The site on this CoA transferase from Actinomycetes posed a problem of mixed chemistry. Aromatic and aliphatic side chains on helices and strands lay beside charged residues and exposed backbone, so a binder had to cover nonpolar surface while accommodating polar groups that are costly to take out of water. Every structure and effect described here was predicted, and none rests on a binding measurement.

Target sequence: MNAVSPQSTAPLHGLTVIDLSLTTPGAYASVFLADAGADVIMIEPPTGNPMRKVTGWPALARGKKSVTLDLRRDTGLARLHDLLRDADVLITTSRPAVLERMGLTPGQLAELNPRLVSASITGWGTT

Starting minibinder, 88 residues: HHHRFSLRVRLNAAARRVVLDFRSSDGESVRIEVGAGGARRSISSPASPTEGPEVVFPVSEDNEDDVRDRALEALRENPDASVRLIFD

Here is the predicted structure of the unmutated complex.
């Protein structure tokens, strides 16, 4: 255990990022945050992140924690909302209608956690 | 047609901050700054932006491992540098 070390003073030490990325631009963004010391938690559906089939998946996953949540179920959504209450950054690639069904519209995010900053990366490689 | 995206990453050498700047070819953009005090959305550039080299990496399905490692190396070796990833 490293109680005190240069690594514990990394630029983003102590920050939490929730990564809902399903495409590579968002996954790269969260990779750079993890490299800078943020605690990046990638949320995967029960069937796994679709990017796991990409040849370069290890590069997109390195440095991240993975949590499996079934966001089609109320219990999975409730856990996601709990994680977001303590997070600093949300990265998402979902379309607005999907975000609305998850309770993640801009207004809902502001009510849930006013300090949370979200980056929505849509339109690349999506339907 | 799908929109082309770029992601620009800077590590602000003085401030222990990471700047992420997402842009699409249709003009949409999101810029966030993330640092020890938390994150914020940013919509304006400083009047005196930091000068430094920008290294550009086209990203494809076949080069993700190489791009990740080279981009991180570029940012670590030159704290004034930025990296721009281009996604088609």

In the starting model, the binder's strands lay against target L12, A29, L33 and V117 to I121. Its helix crossed target Y28, F32 and A59, with salt bridges to target D35 and R62. Replacements always refer to the binder, and each round was compared with the best design so far.

In round 1, with D69->E + A71->N, the predicted complex seemed far more loosely bound, and the pair was discarded. Binder D69 had formed a salt bridge with target R62, and A71 had rested against target F32. The variant could not be placed reliably. Glutamate preserved the charge, so a polar amide against the phenyl ring was the likelier liability, although neither change was tested alone.

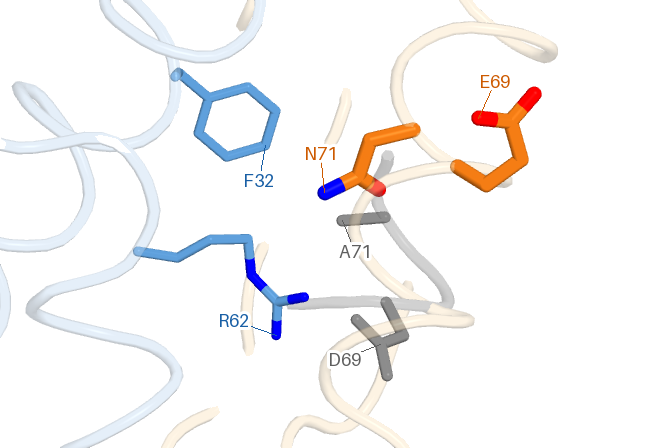
A71->N and D69->E near target F32 and R62, with old side chains in gray, new ones in orange and target residues in blue. Here and below, any dashes link polar atoms that lie close in one sampled model; the description keeps to bonds found in a majority of the models.

For binding to the target, round 2's F22->V + V59->I + E61->D was predicted to be detrimental and was not kept. Binder F22 had reached target A29 and I121, whereas the shorter valine reached only I121. Isoleucine lost the contact that binder V59 had made with target Y28, and position 61 remained peripheral. Thinner nonpolar packing plausibly explained the decline.

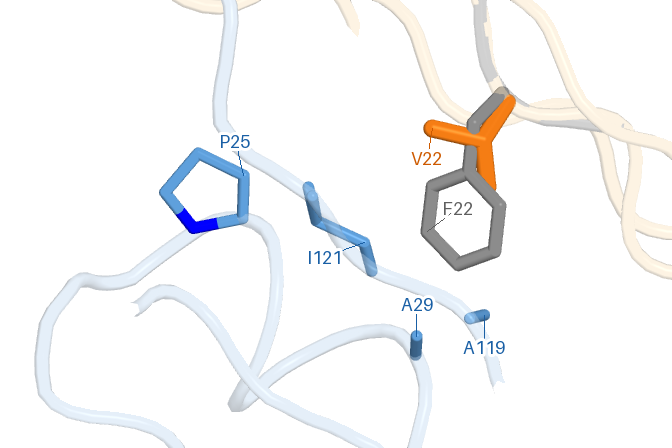
F22->V with target P25, A29, A119 and I121.

The predicted annotation for E64->K + D65->E, in round 3, was affinity-enhancing, and this became the best design so far. Binder K64 kept the main-chain hydrogen bond to target Y28, added one to the backbone of target T55, and lay against target G56 and L60. Lysine can donate to a backbone carbonyl, as glutamate cannot, which may have helped. Binder E65 still touched target A59 but lacked aspartate's hydrogen bond there.

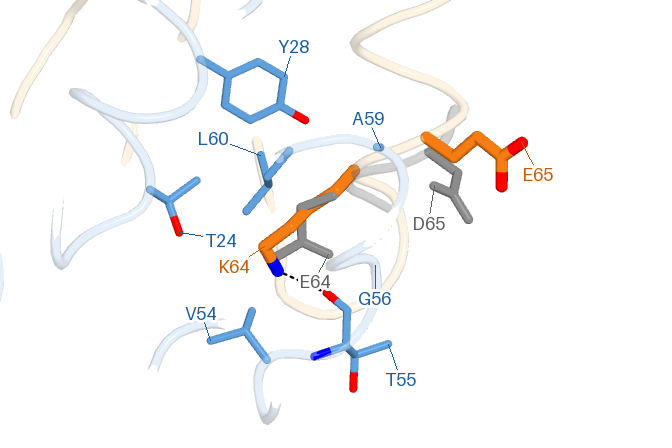
E64->K and D65->E with target Y28, T55, G56, A59 and L60.

With F22->Y + A71->N + F87->I in round 4, the modelled binder held the target much less firmly, and the set was dropped. No dependable pose emerged. Binder F87 had covered target T24, P25, Y28 and W124, a span that isoleucine might not fill, and asparagine again replaced the alanine facing target F32. The part played by tyrosine could not be separated.

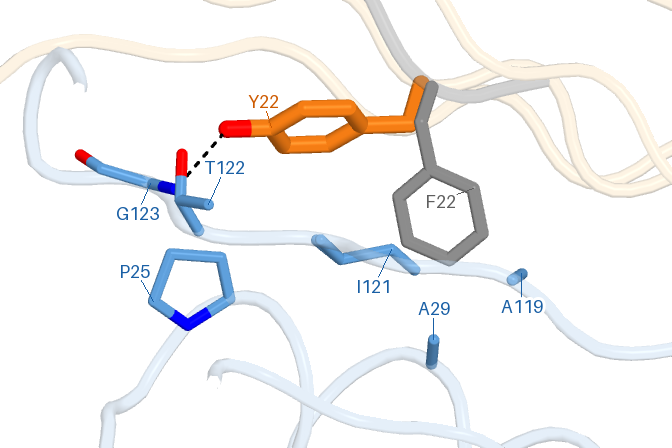
F22->Y with target P25, A29, A119 and I121.

When K64->R + L85->Q + F87->Q was introduced in round 5, predicted binding was greatly weakened, so the design stayed as it was. Binder L85 had contacted target Y28 and F32, and F87 had shared Y28. The new arrangement was too uncertain to read, but putting amides on this aromatic surface was probably more disruptive than exchanging one cation for another.

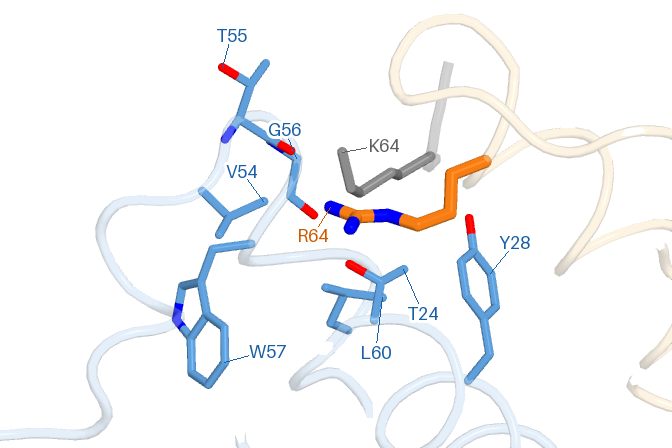
K64->R, overlaid on the earlier design's pose, with target Y28, T55, G56 and L60.

In round 6, F22->Y + R40->S probably impaired binding, according to the prediction, and was set aside. Binder Y22 kept target I121 and exchanged A29 for A119, with no hydrogen bond to the target to compensate its hydroxyl. Position 40 only grazed target V117, before and after. Elsewhere, polar contacts rearranged and binder L7 and L75 left target F32, which may have mattered more.

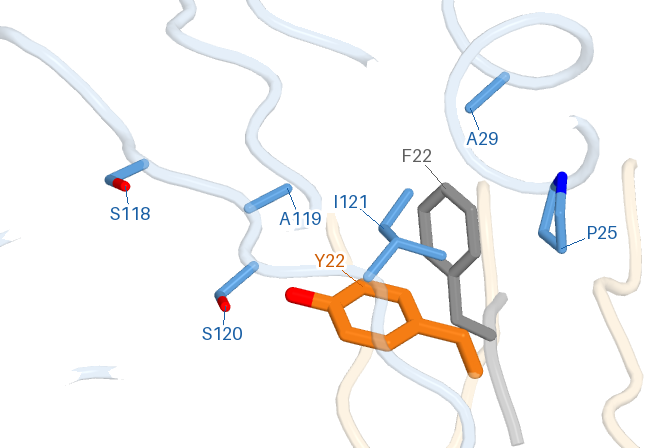
F22->Y with target A29, A119, S120 and I121.

With round 7's F5->W + V34->R + E65->H + D69->N, the computed complex seemed far looser, and none of these was retained. The model did not settle on a pose. Binder V34 had sat among target L12, L33 and V89, an unpromising place for a charge. Tryptophan also added bulk where binder F5 met target P25, I121, G123 and W124, and the other replacements removed acids near target R62.

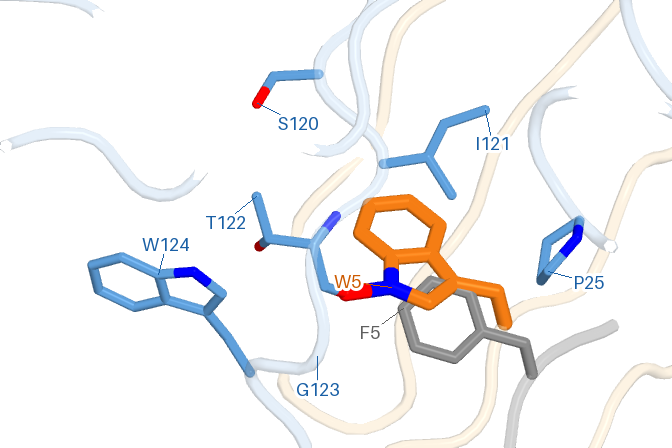
F5->W with target P25, I121, G123 and W124.

In round 8, H3->P + F22->Y + A36->P + S42->T was predicted to be beneficial, and all were carried forward. This time binder Y22 lay along target A119, S120 and I121 and hydrogen-bonded to the S120 backbone. Binder P3 gave up histidine's contacts with target G123 and T127, while positions 36 and 42 made little or no contact. The contrast with round 6 suggested that tyrosine's value depended on its surroundings, although the prolines might also have helped by stiffening loops.

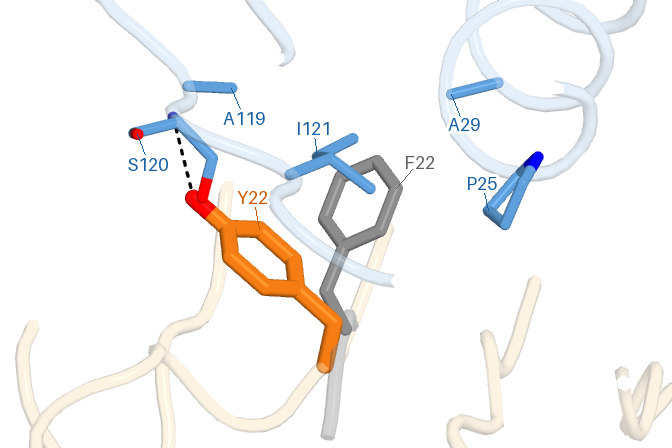
F22->Y beside target A119, S120 and I121.

Round 9's R40->H + E61->N + E65->D was annotated as strongly affinity-reducing in the prediction and was rejected. Binder position 61 left target T127 and only brushed V54 to G56, while position 40 stayed marginal. Binder D65 gained a hydrogen bond to target A59 and a salt bridge with target R62, but binder Y22 lost its bond to target S120. These exchanges did not readily explain so large a decline.

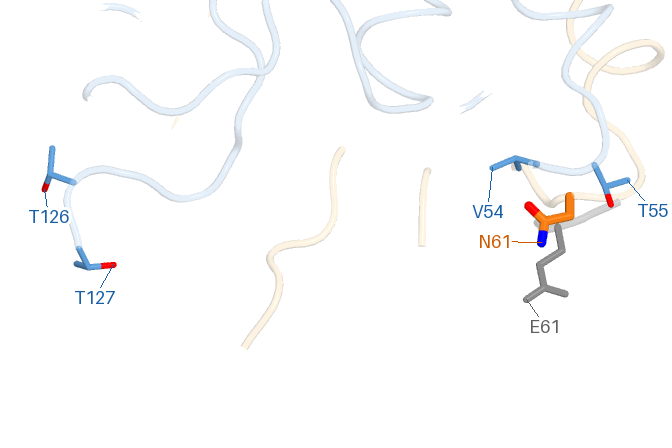
E61->N with target V54, T55, T126 and T127.

With L20->N + A39->G + F87->I in round 10, the binder was expected to hold the target far less firmly, and the set was discarded. Binder L20 had contacted target L33, A39 had touched target V117, and F87 had covered target T24, P25 and Y28. No trustworthy pose remained. Each replacement removed nonpolar surface, and glycine may also have loosened its strand.

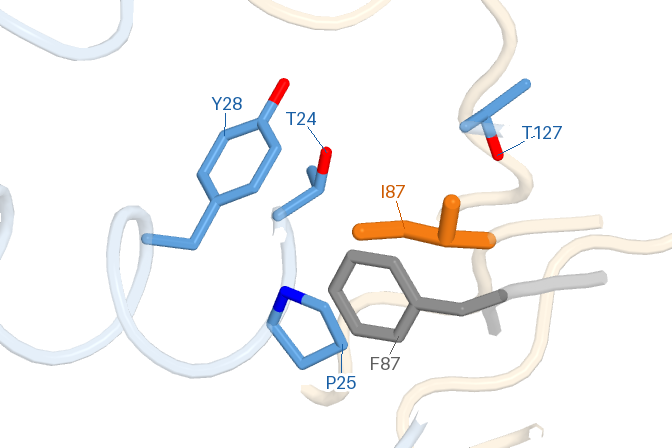
F87->I, overlaid on the earlier design's pose, with target T24, P25 and Y28.

When R68->M + D88->Q was introduced in round 11, modelled binding was weakened, and the pair was not adopted. Binder R68 had hydrogen-bonded to the backbone of target A59 but lay close to the like charge of target R62. Methionine removed both features and contacted target Y28, V31, F32 and A59, while position 88 stayed peripheral. Binder F5 lost target I121 and Y22 lost its bond to target S120, possibly outweighing the new packing.

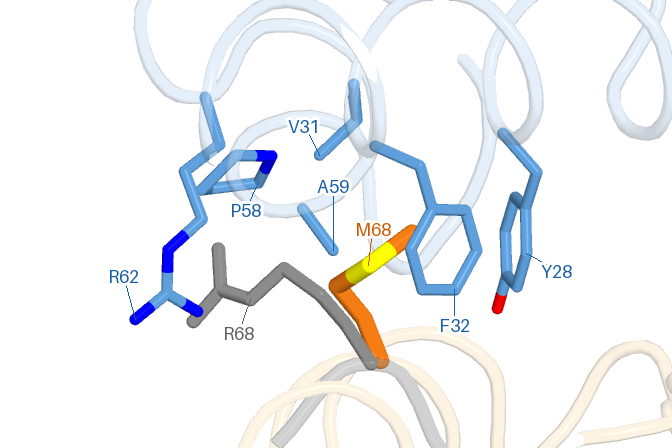
R68->M with target Y28, V31, F32, A59 and R62.

Round 12's I32->L + R41->W + E61->R + D69->V probably impaired binding, as modelled, and was dropped. Binder L32 kept target A119 but lost V117, and W41 lay on target A119 and S120. Binder R61 moved to target T55, and V69 made no lasting contact. Binder Y22 lost target A119 and traded its S120 hydrogen bond for one to P25, so the indole may have competed for its space.

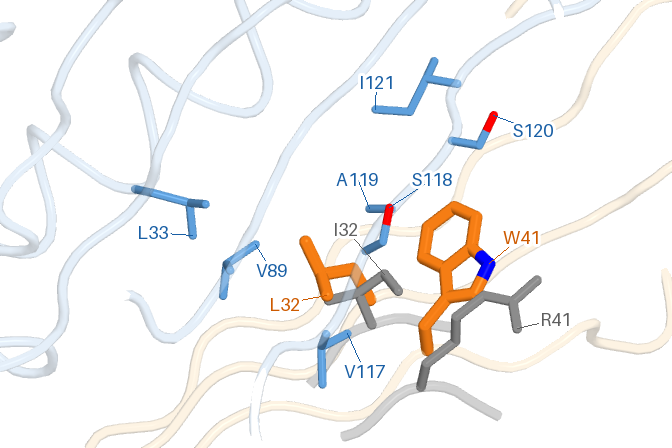
I32->L and R41->W with target V117, S118, A119 and S120.

With L7->M + R16->A + S60->A + R68->Y in round 13, the predicted complex seemed much more loosely bound, and the best design so far stood. Binder M7 and A16 kept their predecessors' target contacts, and position 60 still had none. Binder Y68 gained target F32 but lost the hydrogen bond to target A59, and K64 lost its bond to target T55. The rigid ring may have fitted poorly, though the contacts scarcely accounted for the size of the loss.

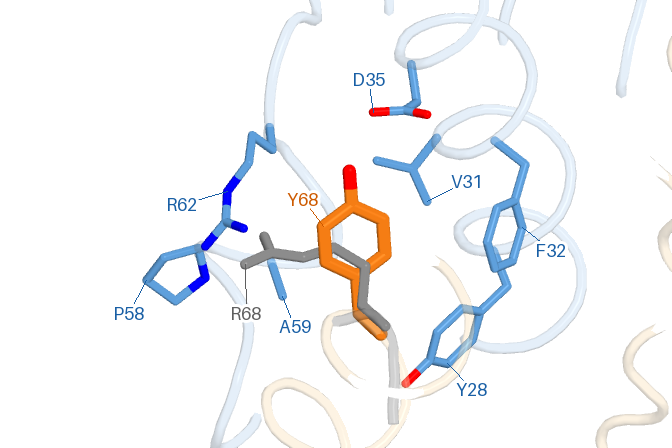
R68->Y with target V31, F32, A59 and R62.

In round 14, R68->M + F87->Y was computed to be detrimental to binding and was not kept. Binder M68 packed as it had in round 11, but Y87 no longer engaged target T24, P25 or Y28, suggesting that even an added hydroxyl was awkward there. Hydrogen bonds from binder Y22 to target S120 and from K64 to target T55 also disappeared.

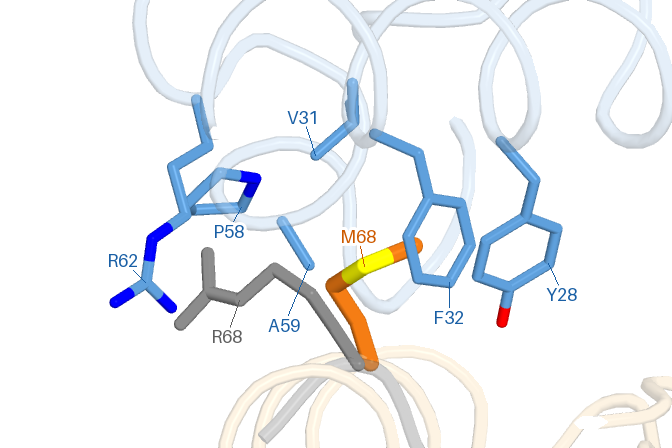
R68->M beside target Y28, V31, F32 and A59.

The predicted annotation for round 15's F5->P + G35->T + R68->L was affinity-enhancing, making this the best design so far. Binder L68 contacted target Y28, V31, F32, A59 and R62 without arginine's charge repulsion. Binder P5 touched target W124 in place of P25, I121 and G123, while T35 remained marginal. Binder Y22 now reached target P25 and bonded to the T122 backbone instead of S120, perhaps using room vacated by F5. Since methionine had made similar contacts in less favored designs, removing the charge could not take sole credit.

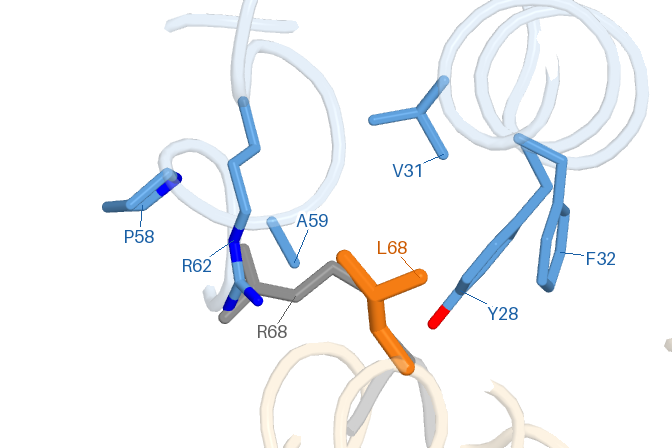
R68->L with target Y28, V31, F32, A59 and R62.

With R16->N + Y22->N + V67->L + R76->W in round 16, the modelled binder shifted and held the target far less firmly, so the set was rejected. Binder N16 lost arginine's hydrogen bonds to the backbone of target A10 and P11. Binder N22 lost the packing on target P25, I121 and T122 and the T122 hydrogen bond, while W76 gave up the salt bridge with target D35. Position 67 had contributed little contact. Losing widely separated anchors probably let the binder slide.

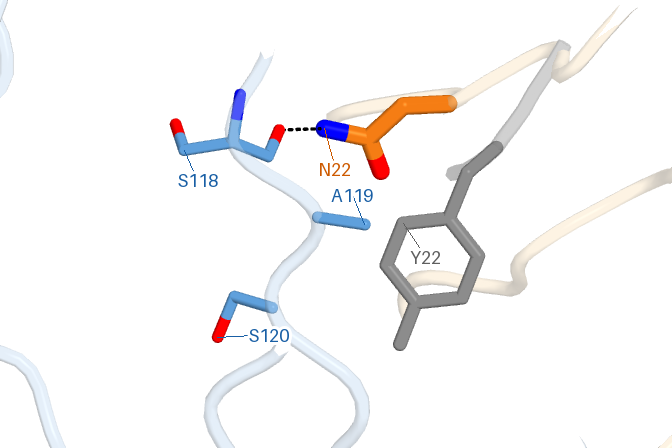
Y22->N, with the old binder overlaid on the new pose, near target S118, A119 and S120.

When L11->V + V18->A was introduced in round 17, predicted binding was left essentially unchanged, and the earlier design was retained. Binder L11 had only skimmed target P11, and valine did not engage it. Binder A18 largely gave up valine's contacts with target L12 and L33, while A13 gained target P11. This edge apparently tolerated smaller nonpolar residues.

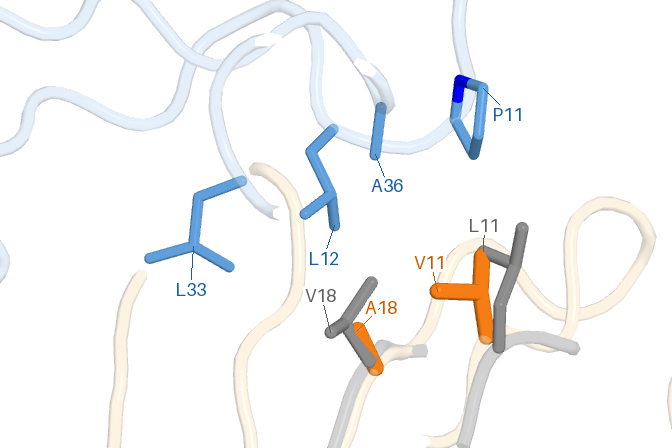
V18->A and L11->V with target P11, L12 and L33.

In round 18, P36->F + A39->K + V59->A + L85->A probably impaired binding severely, by prediction, and was discarded. The variant had no reliable placement. Shortening binder V59 and L85 would have thinned the cover over target Y28 and F32. Lysine also brought a long, charged chain to target V117, and phenylalanine added bulk near target P11 and L15. Any of these could have contributed.

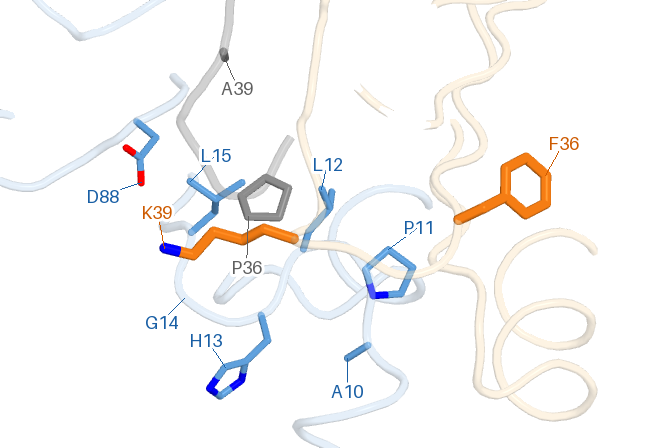
P36->F and A39->K, overlaid on the earlier design's pose, with target P11, L12, L15 and D88.

The best design overall came from round 15 and carried H3->P + F5->P + F22->Y + G35->T + A36->P + S42->T + E64->K + D65->E + R68->L. Its interface was modelled with confidence, and its predicted binding was far better than that of the start.

Final sequence: HHPRPSLRVRLNAAARRVVLDYRSSDGESVRIEVTPGGARRTISSPASPTEGPEVVFPVSEDNKEDVLDRALEALRENPDASVRLIFD

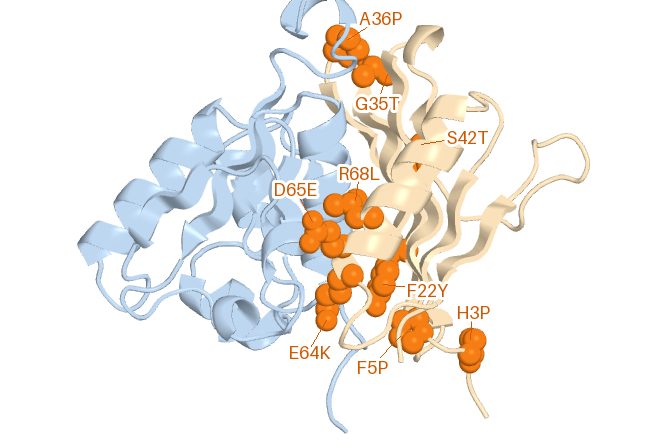
The whole final complex, with the target in pale blue, the binder in pale orange and side chains that differ from the start as orange spheres.

Because replacements came in groups, the preferences at single positions remained inferences. Above all, the predictions favored nonpolar cover over target Y28 and F32, supplied by binder L7, V9, V59, L68, A71, L72, L75, L85 and F87. Every set that altered binder V59, A71, L85 or F87 fared worse. Along the strands, they favored aliphatic residues at binder positions 20, 30, 32 and 34 and alanine at 39, facing target L33, V117 and A119, with some freedom at position 18.

Around this core, the predictions favored side chains able to bond to exposed target backbone: binder K64 at target T55, R16 at target A10 and P11, and Y22 at target T122, provided its neighbors let the hydroxyl find a partner. Charges were best placed at the rim, with binder E65 and D69 facing target R62 and binder R76 facing target D35. The changes to avoid were amides or charges on the nonpolar patches, a small residue at binder position 22, and loss of the phenyl ring at position 87.